# Shaping a nanobody against a Shewanella helix-turn-helix regulator

The target is a helix-turn-helix transcriptional regulator from Shewanella, or possibly one domain of it.

Target sequence: MPSDRVNQSIEFDINPLIGITDMCAALQKSRATVHRWVKTQKLIAPVYRNRRTLGWCPNEFKRWLSSQDNAPKH

The binder is a 113-residue nanobody, whose three variable loops are CDR1, CDR2 and CDR3.

Starting nanobody: EVQLVESGGGVVQPGGSLRLSCVASRIISGINVMAWYRQTPGNQRDWLATIFSPRVTDYADSVKGRFTVSRDNAKNTVYLQMNSLRPEDTALYYCRDELNRYWGQGTLVTVSS

This is the structural model for those sequences.
Amino acid sequence: MPSDRVNQSIEFDINPLIGITDMCAALQKSRATVHRWVKTQKLIAPVYRNRRTLGWCPNEFKRWLSSQDNAPKH
Amino acid sequence: EVQLVESGGGVVQPGGSLRLSCVASRIISGINVMAWYRQTPGNQRDWLATIFSPRVTDYADSVKGRFTVSRDNAKNTVYLQMNSLRPEDTALYYCRDELNRYWGQGTLVTVSS
């Protein structure tokens, strides 16, 4: 199991992850589409723990958004 | 189509504060992933801060602790609160819709004594 960030109780040191609701809103896509995009590697993978999706790292999502600047839209 | 309009720029002394606003004129949706950048003459635009949701933000090291990005979805507005301003913060400040790749026209901030 990957090491979790131990400091969920120390909120100032943890960059909050982007949750599924926020990701759907940010991409303007359904949960089914977001899940499909992760499975097909169209979207970056979220952080997982115990088979649960915790959310996406903001830095990785920013990099993904930037890489889409020159790609055709779906 | 989205149009972004920044405001709140001006002249301020070192150590002062300003709050910038960025109003999005979207018809059918609220603001998405929004970011602030700044640009000095002869240089590329530098990323400063991103707000992914009301709770999730990220900052460049150069402004962390001094700048705060926030949003009011009811007003389709993103804010940049700038505290402890320094002369090197003098720049043209832009907001950007990161999903749709729209830029605002910019608002000028001048920090000088």

The site on the target combines a loop from N15 to I18, a helix carrying D22, A26 and L27, the loop residue Q28, and a helical stretch from P58 to D69. Numbering runs sequentially along each chain and follows no antibody scheme.

Every structure and effect on binding described here comes from computation rather than experiment. Each design mutates the parent sequence, the best nanobody so far, and is compared with it. Mutations are always in the binder.

## 1. What do S53R, D58Y and R101N do?

In CDR2, S53 hydrogen-bonds to target D22 and D58 forms a salt bridge with target K62. In CDR3, R101 pairs with target D69 and hydrogen-bonds to the backbone of target Q68.

Prediction: a loss, so the parent sequence stays. The model cannot place this variant reliably. Disturbing polar contacts across the site may be too much, but no single mutation can be blamed.

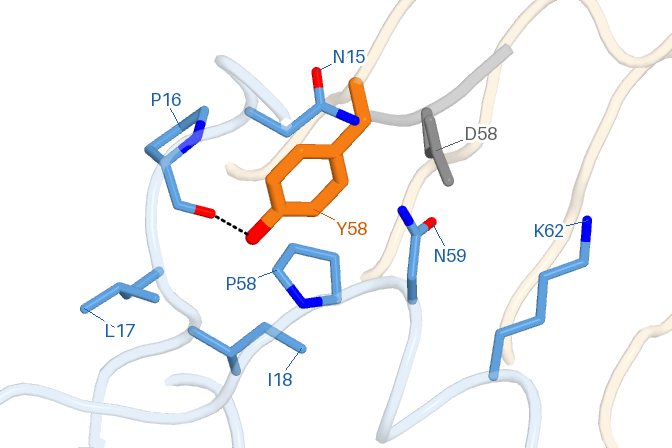
D58Y near target N15, P58, N59 and K62, with the old side chain gray, the new one orange and target residues blue. Throughout, dashed lines are the polar contacts of just the one model drawn; the text counts only contacts that most of the models share.

## 2. How does the nanobody take N32R, F52K and R55G?

N32, in CDR1, rests against target Q28. In CDR2, F52 nestles among target I18, P58, F61 and K62, while R55 forms a salt bridge with target D22.

Prediction: another loss, with no dependable binding pose. A charged lysine probably suits the largely hydrophobic patch around binder position 52 poorly, and glycine cannot keep the salt bridge, though these effects are not separated.

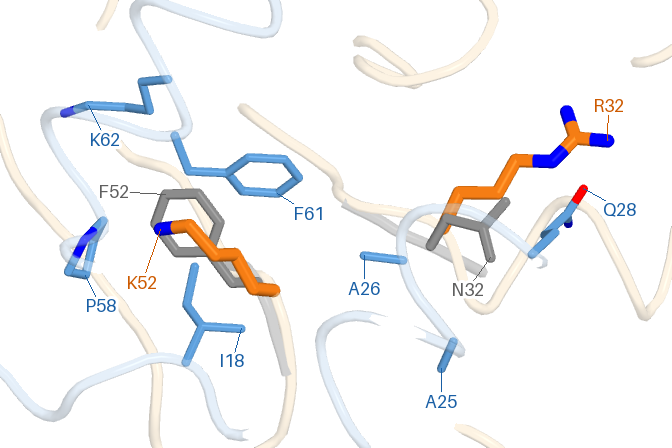
F52K and N32R laid onto the parent's pose, near target I18, Q28, P58, F61 and K62.

## 3. What happens with N32G, V56I and R101K?

N32 touches target Q28, and V56 in CDR2 lies against target P16 and I18. R101 engages target Q68 and D69.

Prediction: a gain, and all three mutations enter the parent sequence. G32 only grazes target A25, A26 and Q28, while I56 contacts target P16. K101 lies against target D69 and hydrogen-bonds to the backbone of target L65. The new side chains may fit more comfortably, but the contacts do not reveal which one helps.

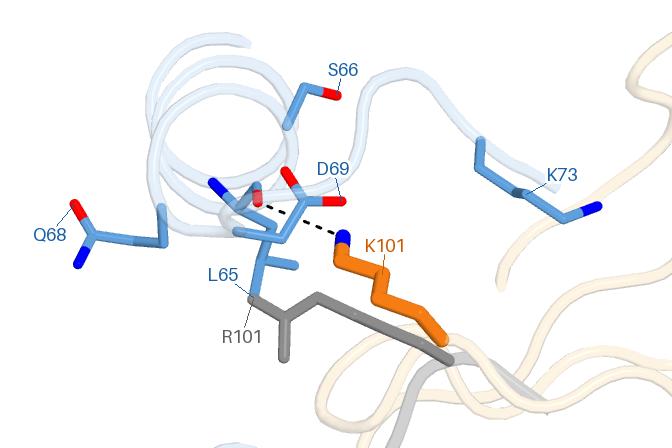
R101K beside target L65, S66, Q68, D69 and K73.

## 4. Is there room for T50N and L99F?

T50, in CDR2, just brushes target K62. L99, in CDR3, sits against target L27 and Q28.

Prediction: the pair brings a loss. N50 remains at the fringe of target K62. F99 keeps target L27 and trades Q28 for W37, W64, L65 and K73. The larger ring may shift the fit, although the asparagine could also be responsible. A wider reach does not guarantee a better design.

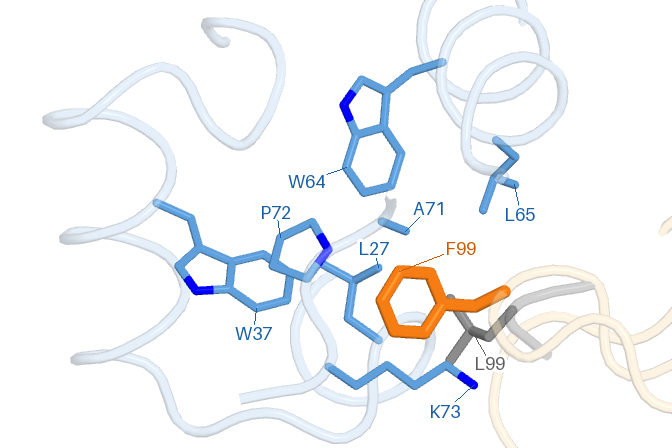
L99F among target L27, W37, W64, L65 and K73.

## 5. What comes of F52L, S53H and T57L?

All three lie in CDR2. F52 covers the patch around target I18 and F61, S53 hydrogen-bonds to target D22, and T57 has no consistent partner.

Prediction: a loss, and the placement becomes uncertain. Shrinking one contact residue while enlarging its neighbor may upset the loop's fit, but the cause is unresolved.

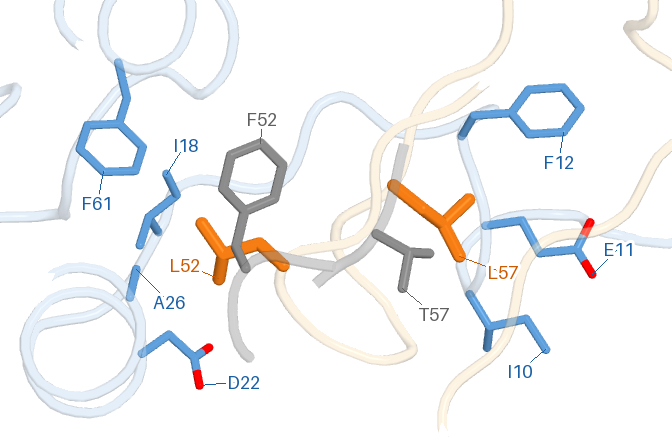
F52L and T57L, shown with target F12, I18, D22, A26 and F61.

## 6. Does S29L matter?

S29, in CDR1, makes only glancing contact with target Q28 in the current parent sequence.

Prediction: essentially no change, and serine stays. Leucine does settle against target Q28, but a hydrophobic contact with this polar loop residue seems to be worth little.

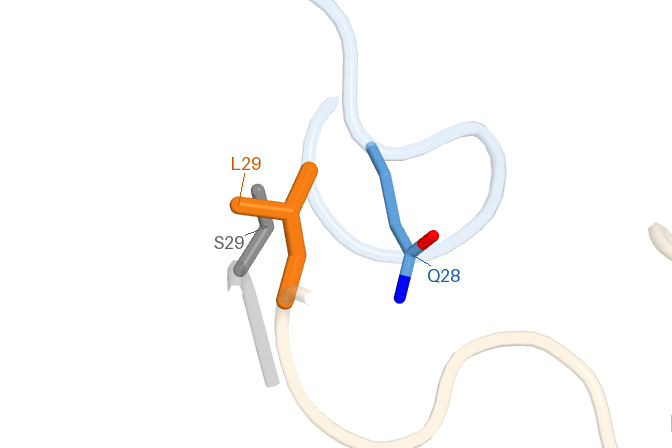
S29L next to target Q28.

## 7. What about F52Y, S53R and T57S?

F52 contacts target I18, P58, F61 and K62. S53 bonds to target D22, while T57 makes no lasting contact.

Prediction: this combination is a loss, without a trustworthy pose. Arginine might seem a natural partner for target D22, yet both designs containing S53R fall behind. It may be too long here, although it is never tested alone.

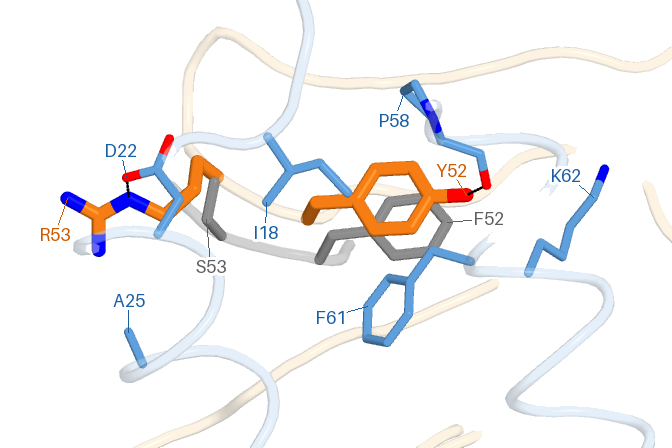
F52Y and S53R near target I18, D22, P58, F61 and K62.

## 8. Where do G32N and K101G lead?

G32 skims target A25, A26 and Q28, and the mutation restores the starting asparagine. K101 touches target D69 and bonds to the backbone of target L65.

Prediction: to a loss, with the docking left unclear. Glycine removes both the reach and the positive charge that binder position 101 offers target D69. That is a plausible cause, though N32 may contribute.

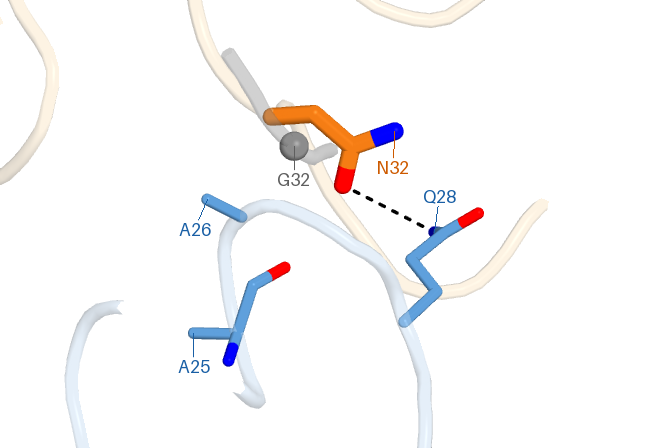
G32N beside target A25, A26 and Q28.

## 9. Does I31T make a difference?

I31, in CDR1, lightly touches target A25 and Q28.

Prediction: about level, so isoleucine remains. T31 grazes only target Q28, and binder I56 loses its contact with target P16. Position 31 appears too peripheral for this swap to matter much.

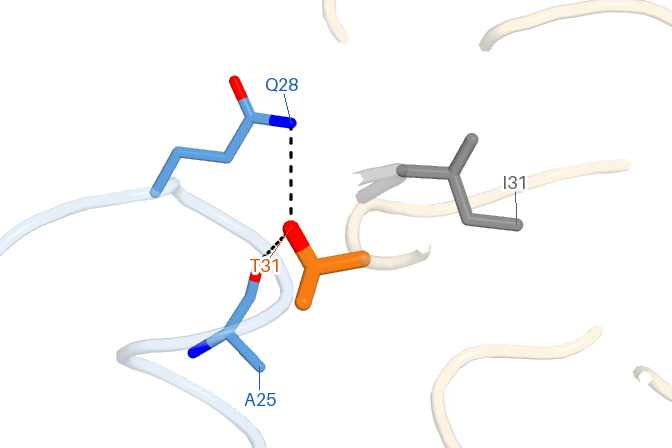
I31T near target A25 and Q28.

## 10. How do R96Q and K101R fare?

R96, in CDR3, has no steady target partner in this parent. K101 contacts target L65 and D69.

Prediction: a loss results. Q96 finds no partner either. R101 hydrogen-bonds to the backbone of target L65 and S66 but no longer rests against D69, and binder I56 leaves target P16. Less positive charge in CDR3 and weaker engagement of target D69 could both play a part.

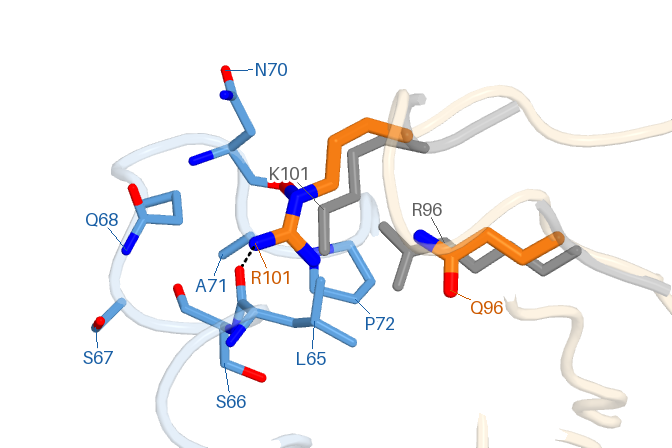
K101R and R96Q, shown with target L65, S66, S67 and Q68.

## 11. What follows from F52I and S53N?

F52 spans target I18, P58, F61 and K62, and its neighbor S53 hydrogen-bonds to target D22.

Prediction: no clear change, and the parent sequence stands. I52 retains only target I18, while N53 preserves the bond to target D22. An aromatic ring is apparently not essential in this pairing, perhaps because one side chain stays hydrophobic and the other stays compact and polar.

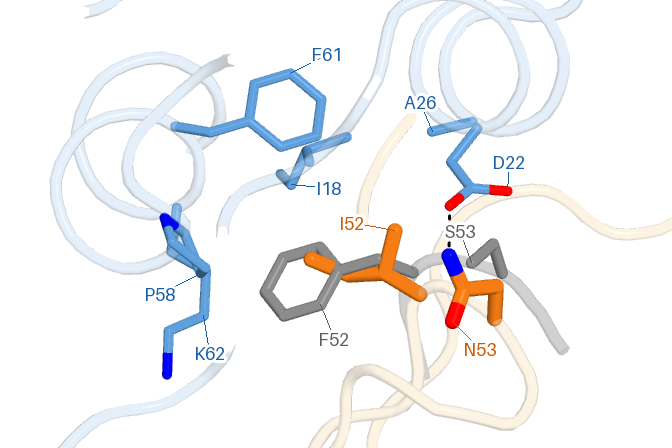
F52I and S53N near target I18, D22, P58, F61 and K62.

## 12. What is the effect of T50K?

T50 sits just within reach of target K62.

Prediction: a loss, and no convincing pose emerges. A long, positive side chain beside the target's own lysine could cause repulsion or crowding. Crowding might also explain why the design containing T50N falls behind.

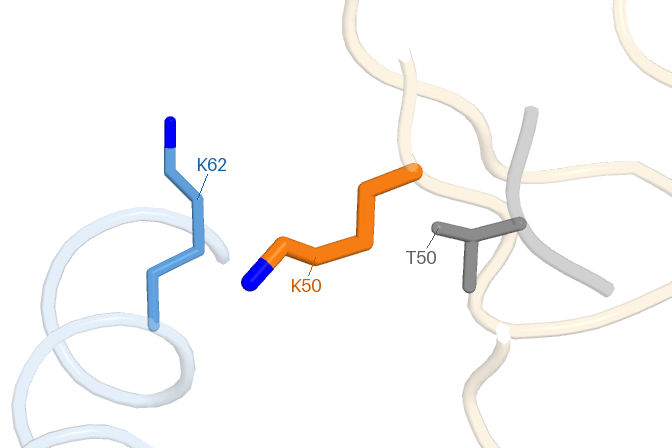
T50K beside target K62.

## 13. How does I56D play out?

I56 leans on target P16, in the loop that also carries I18.

Prediction: a large loss from this one mutation, with no reliable placement. Aspartate likely pays to shed water against a hydrophobic surface that offers it no partner, and nearby target D22 may repel it. Valine and isoleucine both avoid these costs.

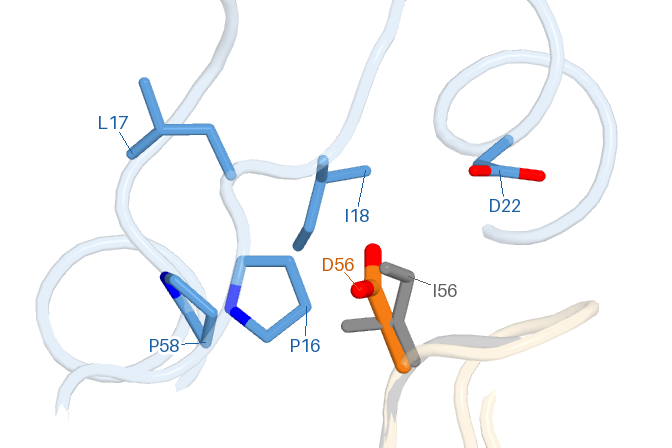
I56D laid onto the parent's pose, near target P16, L17, I18, D22 and P58.

## 14. What do S29R and N100H bring?

S29 in CDR1 and N100 in CDR3 each make only faint contact with target Q28.

Prediction: a gain, so both join the parent sequence. R29 lies along target Q28 and hydrogen-bonds to its backbone, while H100 stays peripheral. Arginine offers reach plus a hydrogen-bond donor, which leucine lacks. That may explain the gain, though this design alone cannot assign credit.

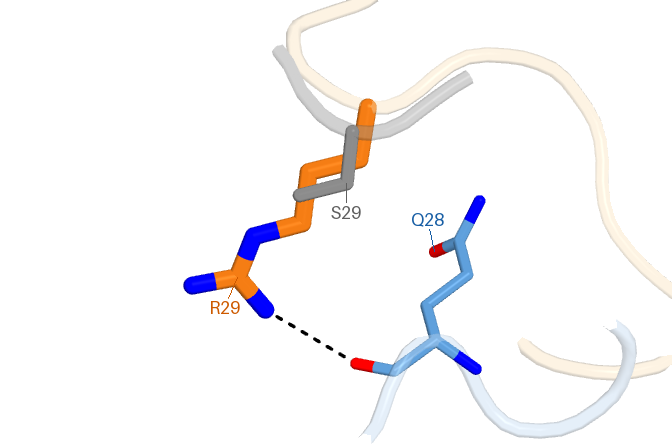
S29R next to target Q28.

## 15. What happens with D58I?

Binder D58 forms a salt bridge with target K62, which isoleucine cannot make.

Prediction: a large gain, and I58 is carried forward. It fits against target N15, P58, N59 and K62, and binder I56 now reaches target P58 too. Meanwhile binder R29 loses its backbone hydrogen bond, and binder V33 loses contact with target F61.

An exposed salt bridge often yields little, because water already satisfies both charges. Covering the target's proline ring and the hydrocarbon stem of its lysine is probably worth more.

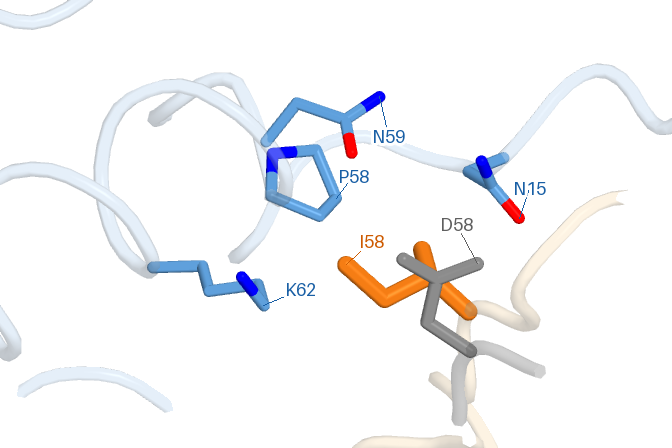
D58I among target N15, P58, N59 and K62.

## 16. How do F52L and R96Y compare with the parent?

F52 still contacts target I18, P58, F61 and K62. In this parent, R96 forms a salt bridge with target D69.

Prediction: they give a loss. L52 keeps only target P58 and F61, and Y96 makes a neutral hydrogen bond to target D69. Binder E98 gains a salt bridge with target K62, but binder I58 loses target N15 and N59.

Thinner CDR2 packing or the missing charge at binder position 96 may be responsible. Since F52I is tolerated alongside S53N, losing the ring is not a sufficient explanation.

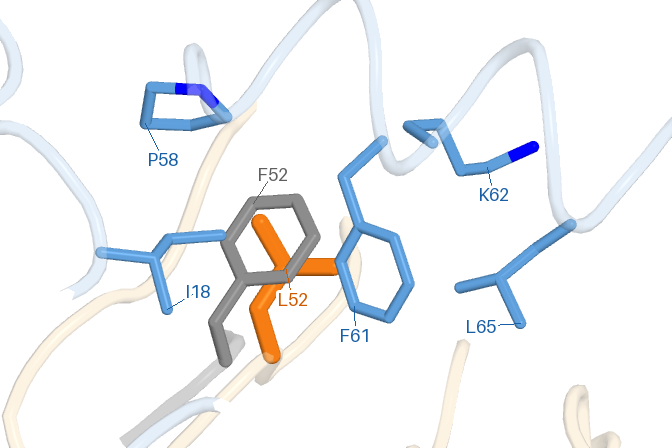
F52L near target I18, P58, F61, K62 and L65.

## 17. Does H100N change anything?

H100 only brushes target Q28. This mutation restores the starting residue while leaving R29 in place.

Prediction: little or no change, and histidine stays. N100 has no consistent target contact. The result suggests that S29R supplies most of the gain in design 14, although the parent has since acquired I58.

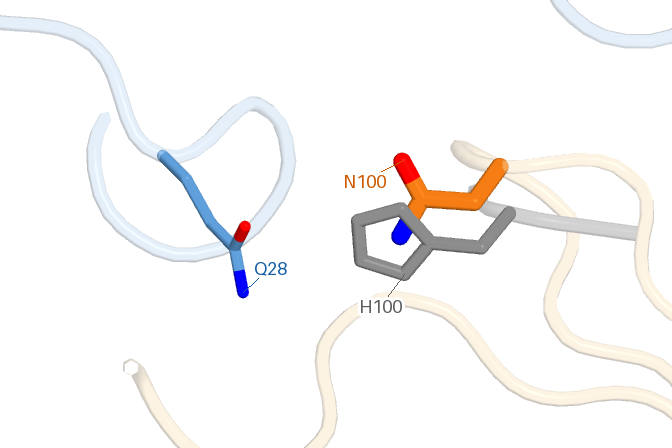
H100N near target Q28.

## What this target wants

The best nanobody is design 15, which carries S29R, N32G, V56I, D58I, N100H and R101K. It shows a large predicted gain over the start, with a moderately confident modelled interface.

Final nanobody: EVQLVESGGGVVQPGGSLRLSCVASRIIRGIGVMAWYRQTPGNQRDWLATIFSPRITIYADSVKGRFTVSRDNAKNTVYLQMNSLRPEDTALYYCRDELHKYWGQGTLVTVSS

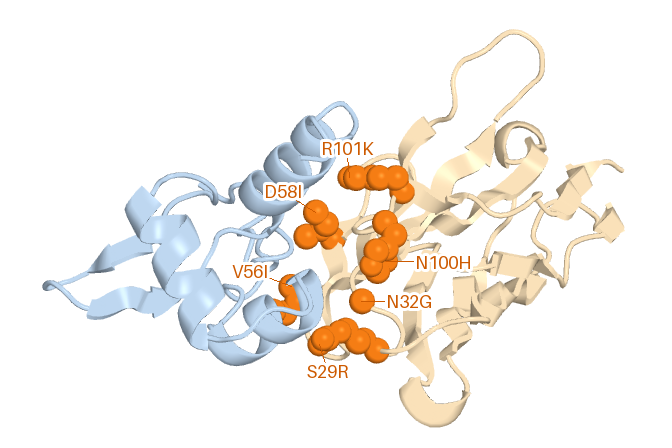
The whole final complex, with the target pale blue, the binder pale orange and side chains that differ from the start as orange spheres.

The predictions favor a hydrophobic CDR2 face. Binder F52, I56 and I58 cover the patch around target I18 and P58, with framework W47 against target K62. The clearest evidence is at binder positions 56 and 58, where isoleucine does far better than aspartate. Binder position 53 suits a compact polar residue, such as serine or asparagine, facing target D22.

Elsewhere, binder V33 contacts target A26 and L65, and binder L99 contacts target L27 and Q28. The models favor positive side chains at binder positions 96 and 101, opposite target D69, though neither is tested alone. Binder R29 and the backbone of G30 engage target Q28, while positions 31 and 100 look forgiving.

The predictions argue against aspartate at binder positions 56 and 58 and lysine at 50. More tentatively, they disfavor a charge at 52, bulky residues at 53, phenylalanine at 99 and removing the charge at 96 or 101. Around target K62, they prefer snug hydrophobic packing to the starting salt bridge.